# Designing an antibody against a DUF4365 domain-containing protein

The target is a DUF4365 domain-containing protein from Nitrospiraceae: MRSHTTHPLAAYSPDPALALRREMLVTSLFKYVAEIQEIEDGYAFKFRRSELLILRIADYIVFEDQHSPQLMFVLVSEPNDGVVWLQVRGSESEKEHIRTAYMPHKMCARPPA

The starting Fv, with its heavy chain (HC) and light chain (LC) each numbered sequentially: VH: QVQLQESGPGLVKPSETLSLTCTVSGFSISDYVLHWVRQAPGKGLEWLGVIAPLGTTGYNTPFTSRLTISVDTSKNQFSLKLSSVTAADTAVYYCARQDLDFLDHWGQGTLVTVSS VL: EIVLTQSPDFQSVTPKEKVTITCRASQSVINLLHWYQQKPDQSPKLLIKHASISASGIPSRFSGSGSGTDFTLTINSLEAEDAATYYCQQSNLPKWTFGQGTKLEIK

Predicted complex (target, then binder):
């Protein structure tokens, strides 16, 4: 029986090495999401400004561009040392998958103090 | 504060199974990717493998047939089993926590000696 | 597999000198290269992440540079406590690898 906490996009990556890489990237990056906002065609994930986080978001986008080509990924760096966003956008059916993938996982995981 | 602590027998006989547990505090293992790394006496660091929170594992190529990494979320622990050991497996074994894509916290290490 | 080759393997150094350690990757790791310090009888400690970003609490005399295949760790004005072995590590491929290590001793 597949775990109920499995990242929903993992079903498109039957290769075990890709599944491991996706889980390592998602686990390590999305625990830093401070806020999630719904947008017209997806969701925006807020991060505090950090050179490291910007670089890791870009690395995640490079990975998903190859393995989730149906989705659009947008890195937003707000001016004046503002916050950083990762937007994940898609069709209406992908929007529901995006919500399911990231919101339950974040709600089930508590970051260290 | 974040801490990792390796535990297990310091002496293992050849051909038997080396079994170690890493107990963590200051964070939940369900939120982090966790690694095992070892270091033979006088030698460098050797990456052994990794376990992600959903149970997906990856092992360094020489160990794929002998290494098992597992997690026990109820005890906030993860474990290493290395079967069919030889003197070449004598090393200090470290558990470590991944932050982003580097290892930000390491256990103090435990020496395991494989000797008849 | 990505092989990381450090140079030199060993260096005896004088306090206050500038020390340069190199790490060469067998294929590009972009900037996904990290440096660790291991003092005698201690666990490794993260020094530099993503080629050039200092970890929290690391003295400013440590700096990193490079991208692609060629990386450098620099210690400006070496101190006695810096006697240690230094390792690079890449995270570009899921099979993480370490360099063989560079041991620094004080003359």
């Amino acid at each position: 029986m597949r775990s109920h906490t499995t990242h929903p996009l993992a079903a498109y990556s039957p290769d075990p090495a890709l599944a491991l890489r996706r889980e390592m990237l998602v686990t390590s990056l999305f625990k830093y999401v401070a806020e999630i906002q719904e947008i017209e065609d997806g969701y925006a994930f807020k991060f505090r400004r950090s050179e490291l986080l910007i670089l890791r978001i870009a690395d995640y986008i490079v990975f998903e561009d190859q393995h989730s080509p149906q989705l659009m990924f947008v890195l937003v760096s707000e001016p004046n040392d503002g916050v950083v966003w990762l937007q994940v956008r898609g069709s209406e059916s992908e929007k529901e998958h995006i919500r399911t993938a990231y919101m339950p996982h974040k709600m089930c995981a508590r970051p260290p103090a | 504060q974040v801490q990792l602590q390796e535990s297990g027998p310091g002496l293992v006989k050849p051909s038997e199974t080396l079994s170690l547990t890493c107990t963590v505090s200051g964070f939940s293992i369900s939120d982090y990717v966790l690694h095992w790394v070892r270091q033979a006496p006088g030698k460098g660091l050797e990456w052994l493998g990794v376990i992600a929170p959903l149970g997906t594992t990856g092992y360094n190529t020489p160990f794929t047939s002998r290494l098992t990494i597992s997690v026990d979320t109820s005890k906030n622990q993860f474990s290493l089993k290395l079967s069919s050991v030889t003197a070449a497996d004598t090393a200090v074994y470290y558990c470590a926590r991944q932050d982003l894509d580097f290892l930000d916290h390491w256990g103090q290490g435990t020496l395991v000696t494989v000797s008849s | 597999e990505i092989v990381l080759t450090q140079s030199p393997d060993f260096q005896s150094v004088t306090p206050k000198e500038k020390v340069t350690i190199t790490c060469r990757a067998s294929q590009s790791v972009i900037n996904l290269l990290h440096w660790y310090q291991q003092k005698p009888d201690q666990s490794p400690k993260l020094l530099i992440k993503h080629a050039s970003i200092s970890a929290s609490g690391i003295p400013s005399r440590f700096s990193g540079s490079g991208s692609g295949t060629d990386f450098t760790l620099t210690i400006n004005s070496l101190e006695a406590e810096d006697a240690a072995t230094y390792y690079c590590q890449q995270s570009n491929l899921p099979k993480w690898t370490f360099g063989q290590g560079t041991k620094l001793e004080i003359k």

Every structure and binding outcome here is computed, and none rests on measured affinity.

## 1. HC T57E

What does T57E do in HC CDR2?

It is predicted to be neutral, so the starting design remains the reference. Threonine and glutamate both only graze target Leu20, which suggests that the added charge has little to act on.

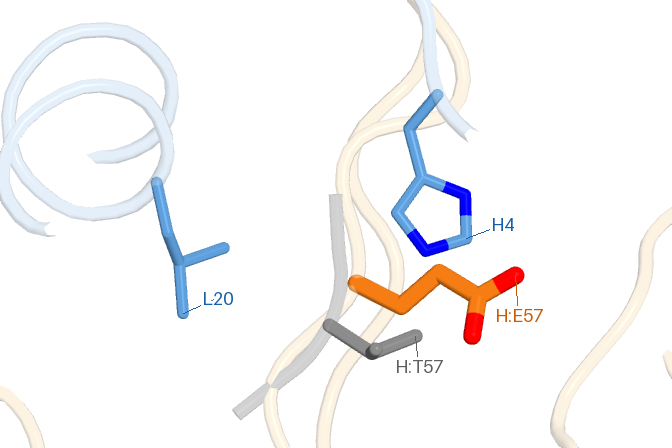
HC T57E near target His4 and Leu20, with the old side chain gray, the new one orange and target residues blue. Only one of the repeated predictions is pictured each time, with dashes for its possible hydrogen bonds; a bond that most other predictions lack is treated as absent in the text.

## 2. HC T56R

How does the neighboring substitution, HC T56R, fare?

Computed binding goes up, and this mutant becomes the reference. Threonine lies against target Leu20 and hydrogen-bonds to Glu23. Arginine covers both Ala19 and Leu20 on that helix and forms a salt bridge with Glu23. Its length and charge probably explain the gain, though contacts also shift elsewhere.

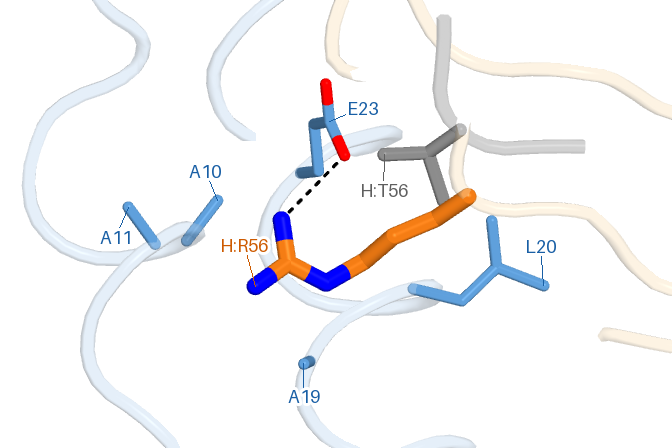
HC T56R with target Ala19, Leu20 and Glu23.

## 3. HC G58K

What follows when G58K adds a side chain to HC CDR2?

The modelled interaction gets weaker, and glycine stays. Lysine rests against target Leu20, which glycine hardly reaches, while HC Leu54 loses contact with target His7. A charged residue beside a hydrophobic one may cost more than the packing returns.

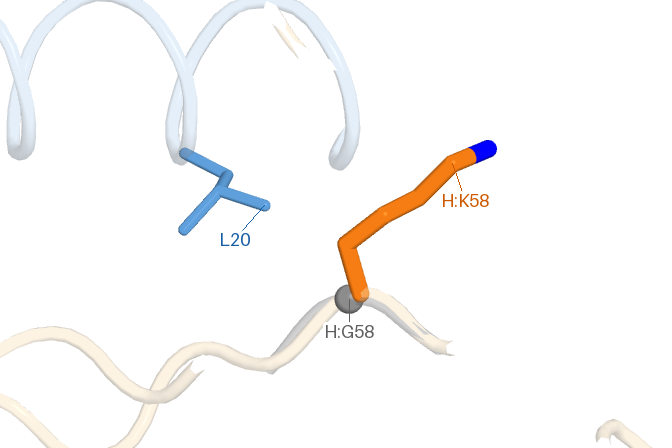
HC G58K beside target Leu20.

## 4. HC P53N

What happens when P53N replaces the proline of HC CDR2?

It is predicted to be strongly deleterious and is dropped. Proline sits against target Glu23 and Thr27. Asparagine still touches Thr27, hydrogen-bonds to it and adds a backbone hydrogen bond with Glu23. These contacts do not explain the loss; perhaps the loop depends on proline's rigidity.

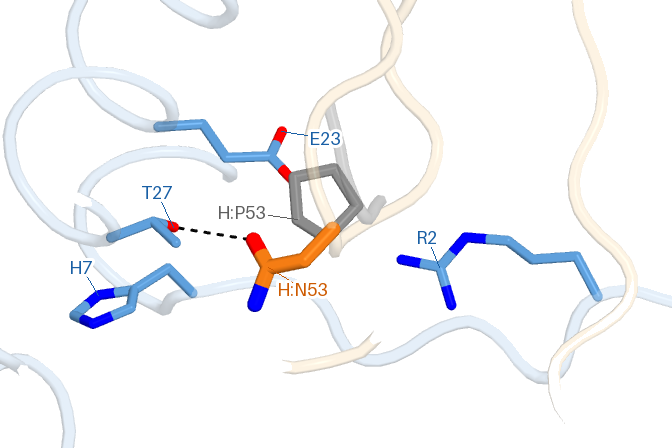
HC P53N with target Glu23 and Thr27.

## 5. HC P53W

How does an aromatic residue, HC P53W, behave there?

Computed binding goes down sharply, so proline remains. Tryptophan keeps target Thr27 and reaches Pro104 but gives up Glu23. With both a polar and a bulky replacement faring poorly, proline's compact, constrained ring seems to matter.

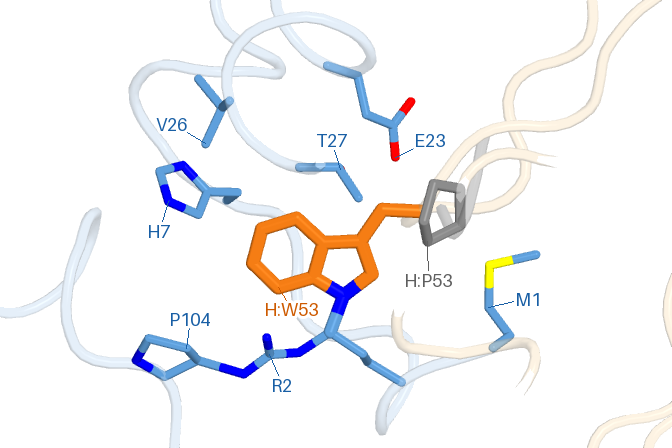
HC P53W with target Glu23, Thr27 and Pro104.

## 6. HC Y32S/V50L/L54R/R56Y

What is the joint effect of Y32S/V50L/L54R/R56Y across HC CDR1 and CDR2?

The set is computed to be highly unfavorable and is discarded. HC Ser32 loses tyrosine's packing against target Lys31, while HC Leu50 meets target Met24 as valine does. HC Tyr56 spreads over the helix and hydrogen-bonds to the backbone of target Thr5 and His7, but cannot form a salt bridge.

The bridge to target Glu23 passes to HC Arg54, which loses leucine's packing and backbone hydrogen bond there. Moving the charge does not rescue this mutant, though no single substitution can be blamed.

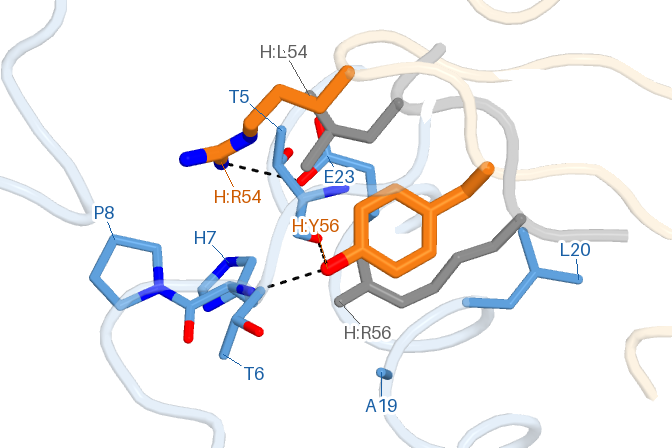
HC L54R/R56Y with target Thr5, His7, Ala19, Leu20 and Glu23.

## 7. HC P53L/D99A/L100V and LC H50Q

What comes of combining HC P53L/D99A/L100V with LC H50Q?

The modelled interaction gets much weaker, and the reference stands. The mutant cannot be placed reliably, so only the old contacts are known. In HC CDR3, Asp99 hydrogen-bonds to target Tyr32, and HC Leu100 nestles among target Tyr32, Leu52, Leu53 and Arg56. LC His50 touches target Leu52 and Arg56. Shortening the CDR3 side chains may undo this fit, but losing HC Pro53 could be enough alone.

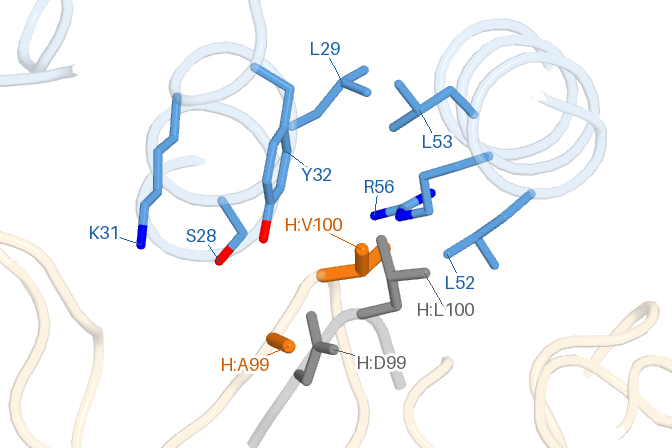
HC D99A/L100V with target Tyr32, Leu52, Leu53 and Arg56.

## 8. HC A52T/P53N/T57L/D99W

How does HC A52T/P53N/T57L/D99W compare with the reference?

It is predicted to be severely deleterious and is set aside. No dependable pose emerges. The mutant includes P53N, already unfavorable alone. It also enlarges HC Ala52 against target Glu23, removes the HC Asp99 carboxylate near target Tyr32 and alters the peripheral HC Thr57, with effects that cannot be separated.

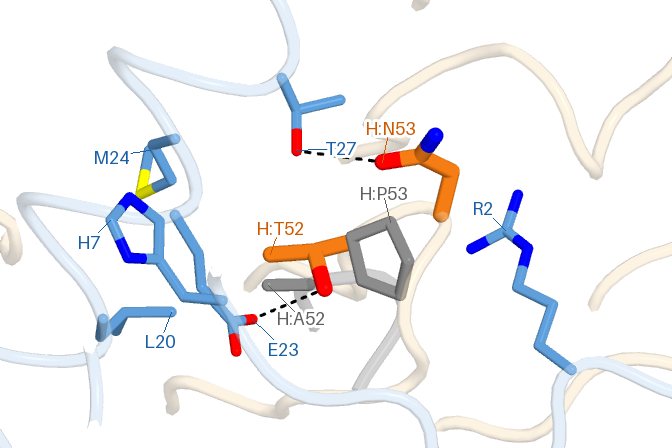
HC A52T/P53N with target Glu23, Met24 and Thr27.

## 9. HC S28M

Does S28M in HC CDR1 alter the prediction?

Computed binding stays about level, and serine is retained. Neither side chain holds a lasting contact with the target. HC Leu54 loses target His7, apparently at little cost.

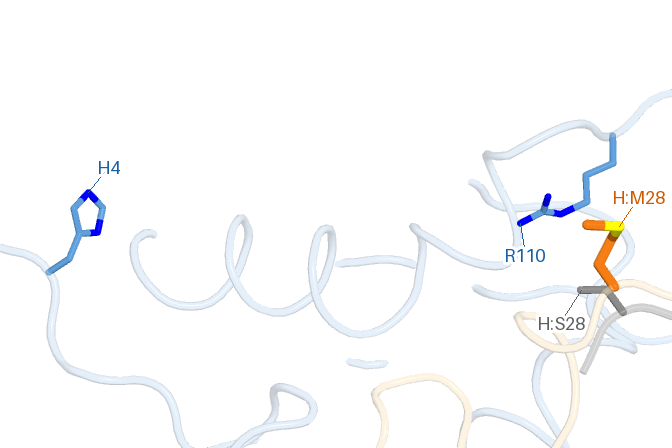
HC S28M with target His4 and Arg110.

## 10. HC S30N

What about HC S30N, in the same loop?

The modelled interaction is essentially unchanged, and the reference is kept. Like serine, asparagine finds no stable partner on the target, so this polar exchange seems to fall outside the interface.

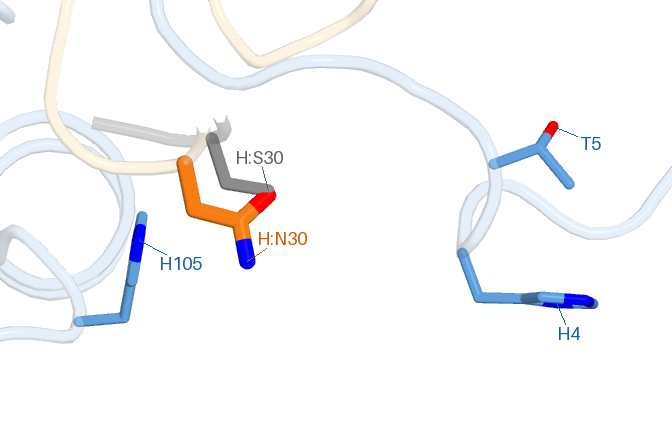
HC S30N with target His4, Thr5 and His105.

## 11. HC R56K

What results when HC R56K exchanges one positive residue for another?

The substitution is computed to be unfavorable, and arginine stays. Lysine preserves the packing against target Ala19 and Leu20 but loses the salt bridge to Glu23. Arginine's longer reach and broad guanidinium group probably meet that carboxylate better.

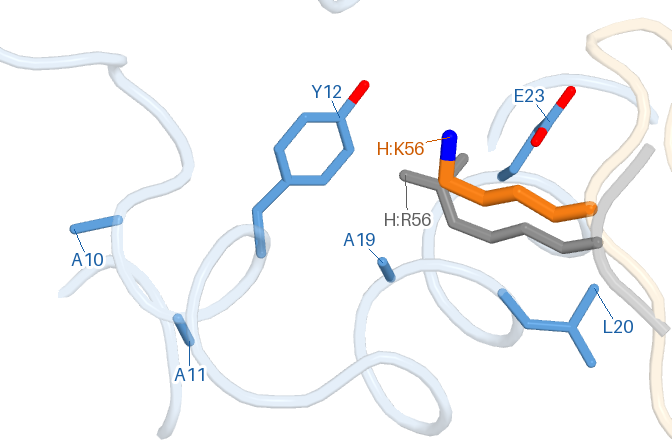
HC R56K with target Ala19, Leu20 and Glu23.

## 12. LC I53F

How does I53F in LC CDR2 affect the complex?

It is predicted to be beneficial and joins HC T56R in the reference. Isoleucine touches only target Leu52, whereas phenylalanine spans Glu51, Leu52 and Leu55. Wider coverage of this helix is the likely reason, although other contacts rearrange: HC Val50 gains target Leu20, for example, while HC Leu100 and LC His50 stop packing against target Arg56.

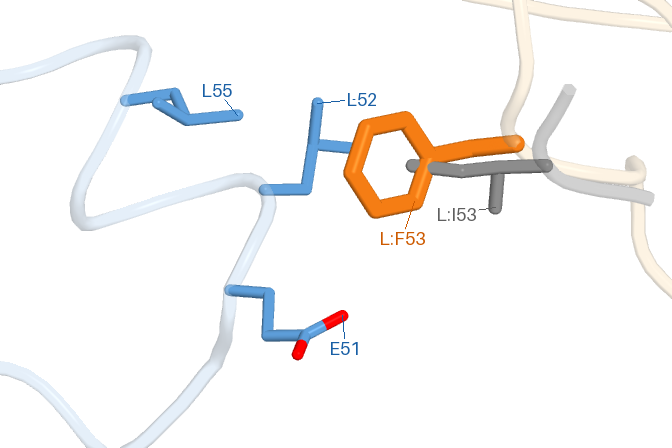
LC I53F with target Glu51, Leu52 and Leu55.

## 13. HC V33Q/A52F/G58R and LC L32Y

What do HC V33Q/A52F/G58R and LC L32Y do together?

Computed binding goes down steeply, and none is kept. In the reference, HC Val33 lies against target Met24 and Thr27, and HC Ala52 against target Glu23. HC Gly58 and LC Leu32 skim target Leu20 and Asp59, respectively. Every replacement is larger, so crowding is plausible, but there is no trustworthy pose to confirm it.

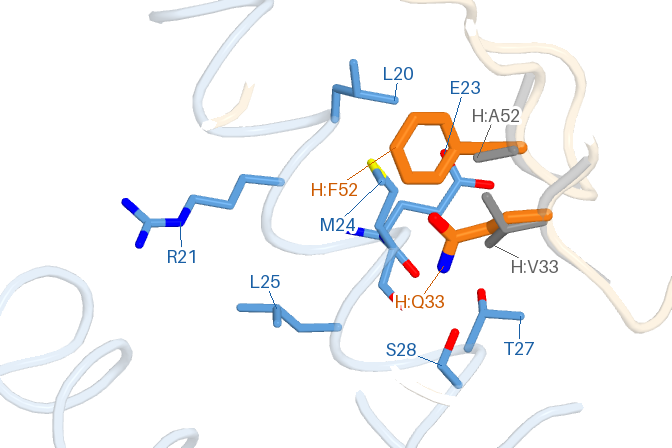
HC V33Q/A52F laid onto the earlier design's pose, with target Glu23, Met24 and Thr27.

## 14. LC P94T

What is the effect of P94T in LC CDR3?

It is predicted to be neutral and is not adopted here. Proline contacts target Arg21, while threonine contacts Leu20 instead. A backbone hydrogen bond appears between LC Ser91 and target Arg21, and another disappears between HC Leu100 and target Ser28. These trades may cancel.

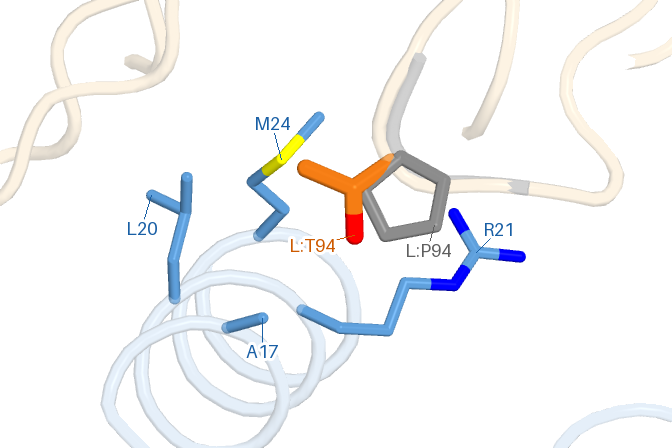
LC P94T with target Leu20 and Arg21.

## 15. HC R56N and LC F53L/N92Y/P94T

Where does HC R56N with LC F53L/N92Y/P94T lead?

The modelled interaction gets weaker, leaving the reference in place. HC Asn56 offers target Glu23 a hydrogen bond instead of a salt bridge. LC Leu53 keeps target Leu52 but loses Glu51 and Leu55, and LC Tyr92 loses the backbone hydrogen bond to target Arg21. Any of these may contribute. LC Thr94 again shifts to target Leu20, a change predicted to be neutral alone.

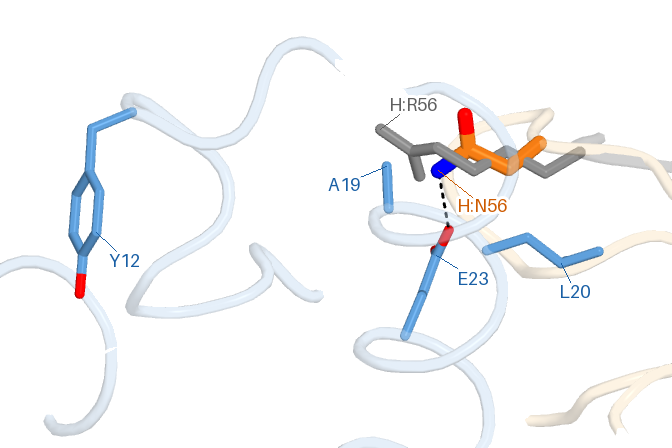
HC R56N with target Ala19, Leu20 and Glu23.

## 16. HC T57I and LC L32M/H50L/P94T

How does HC T57I fare alongside LC L32M/H50L/P94T?

The combination is computed to be favorable and becomes the reference. HC Ile57, like threonine, only brushes target Leu20. LC Met32, in CDR1, adds faint contact with target Arg21 and Leu25 to that with Asp59. LC Leu50 keeps histidine's contact with target Leu52, possibly as a better hydrophobic match. LC Thr94 moves from target Arg21 to Leu20, and LC Ser91 gains its backbone hydrogen bond to Arg21, this time without HC Leu100 losing its own. No substitution can take the credit alone.

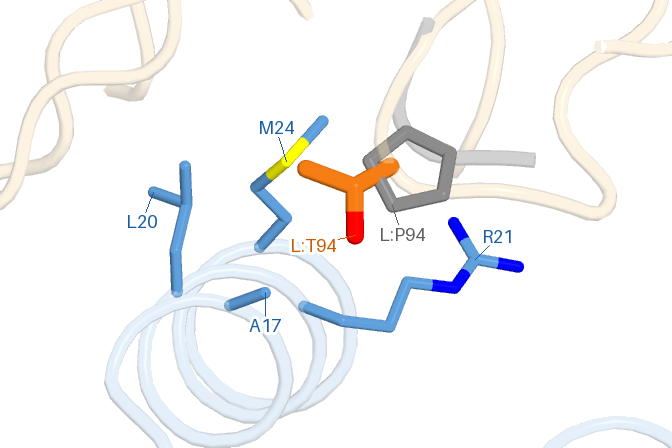
LC P94T with target Ala17, Leu20, Arg21 and Met24.

## What this target wants from a binder

Mutant 16 is the best design overall, with computed binding far above the start. It carries HC T56R/T57I and LC L32M/H50L/I53F/P94T: VH: QVQLQESGPGLVKPSETLSLTCTVSGFSISDYVLHWVRQAPGKGLEWLGVIAPLGRIGYNTPFTSRLTISVDTSKNQFSLKLSSVTAADTAVYYCARQDLDFLDHWGQGTLVTVSS VL: EIVLTQSPDFQSVTPKEKVTITCRASQSVINMLHWYQQKPDQSPKLLIKLASFSASGIPSRFSGSGSGTDFTLTINSLEAEDAATYYCQQSNLTKWTFGQGTKLEIK

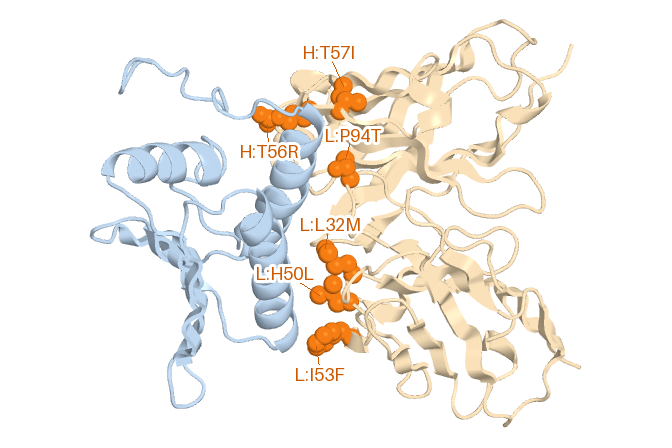
The whole final complex, target pale blue and binder pale orange, with side chains that differ from the start as orange spheres.

The predictions most clearly favor arginine at HC 56, lying along target Ala19 and Leu20 and pairing with Glu23; proline at HC 53, against target Glu23 and Thr27; and phenylalanine at LC 53, covering target Glu51, Leu52 and Leu55. Each is supported by a single substitution.

Other features of the favored design are untested individually. Hydrophobic HC Val33, HC Val50 and LC Trp96 surround target Met24, while HC Leu100 and LC Leu50 meet target Leu52. Acidic HC Asp99 and Asp101 engage target Tyr32 and Arg56, respectively, and LC Ser91 and Asn92 make backbone hydrogen bonds with target Arg21.

The predictions argue against replacing HC Pro53, putting lysine at HC 56 or 58, or enlarging several small interface residues at once. They show little to gain from the lone substitutions tried at HC 28, 30 and 57, where the target is mostly out of reach.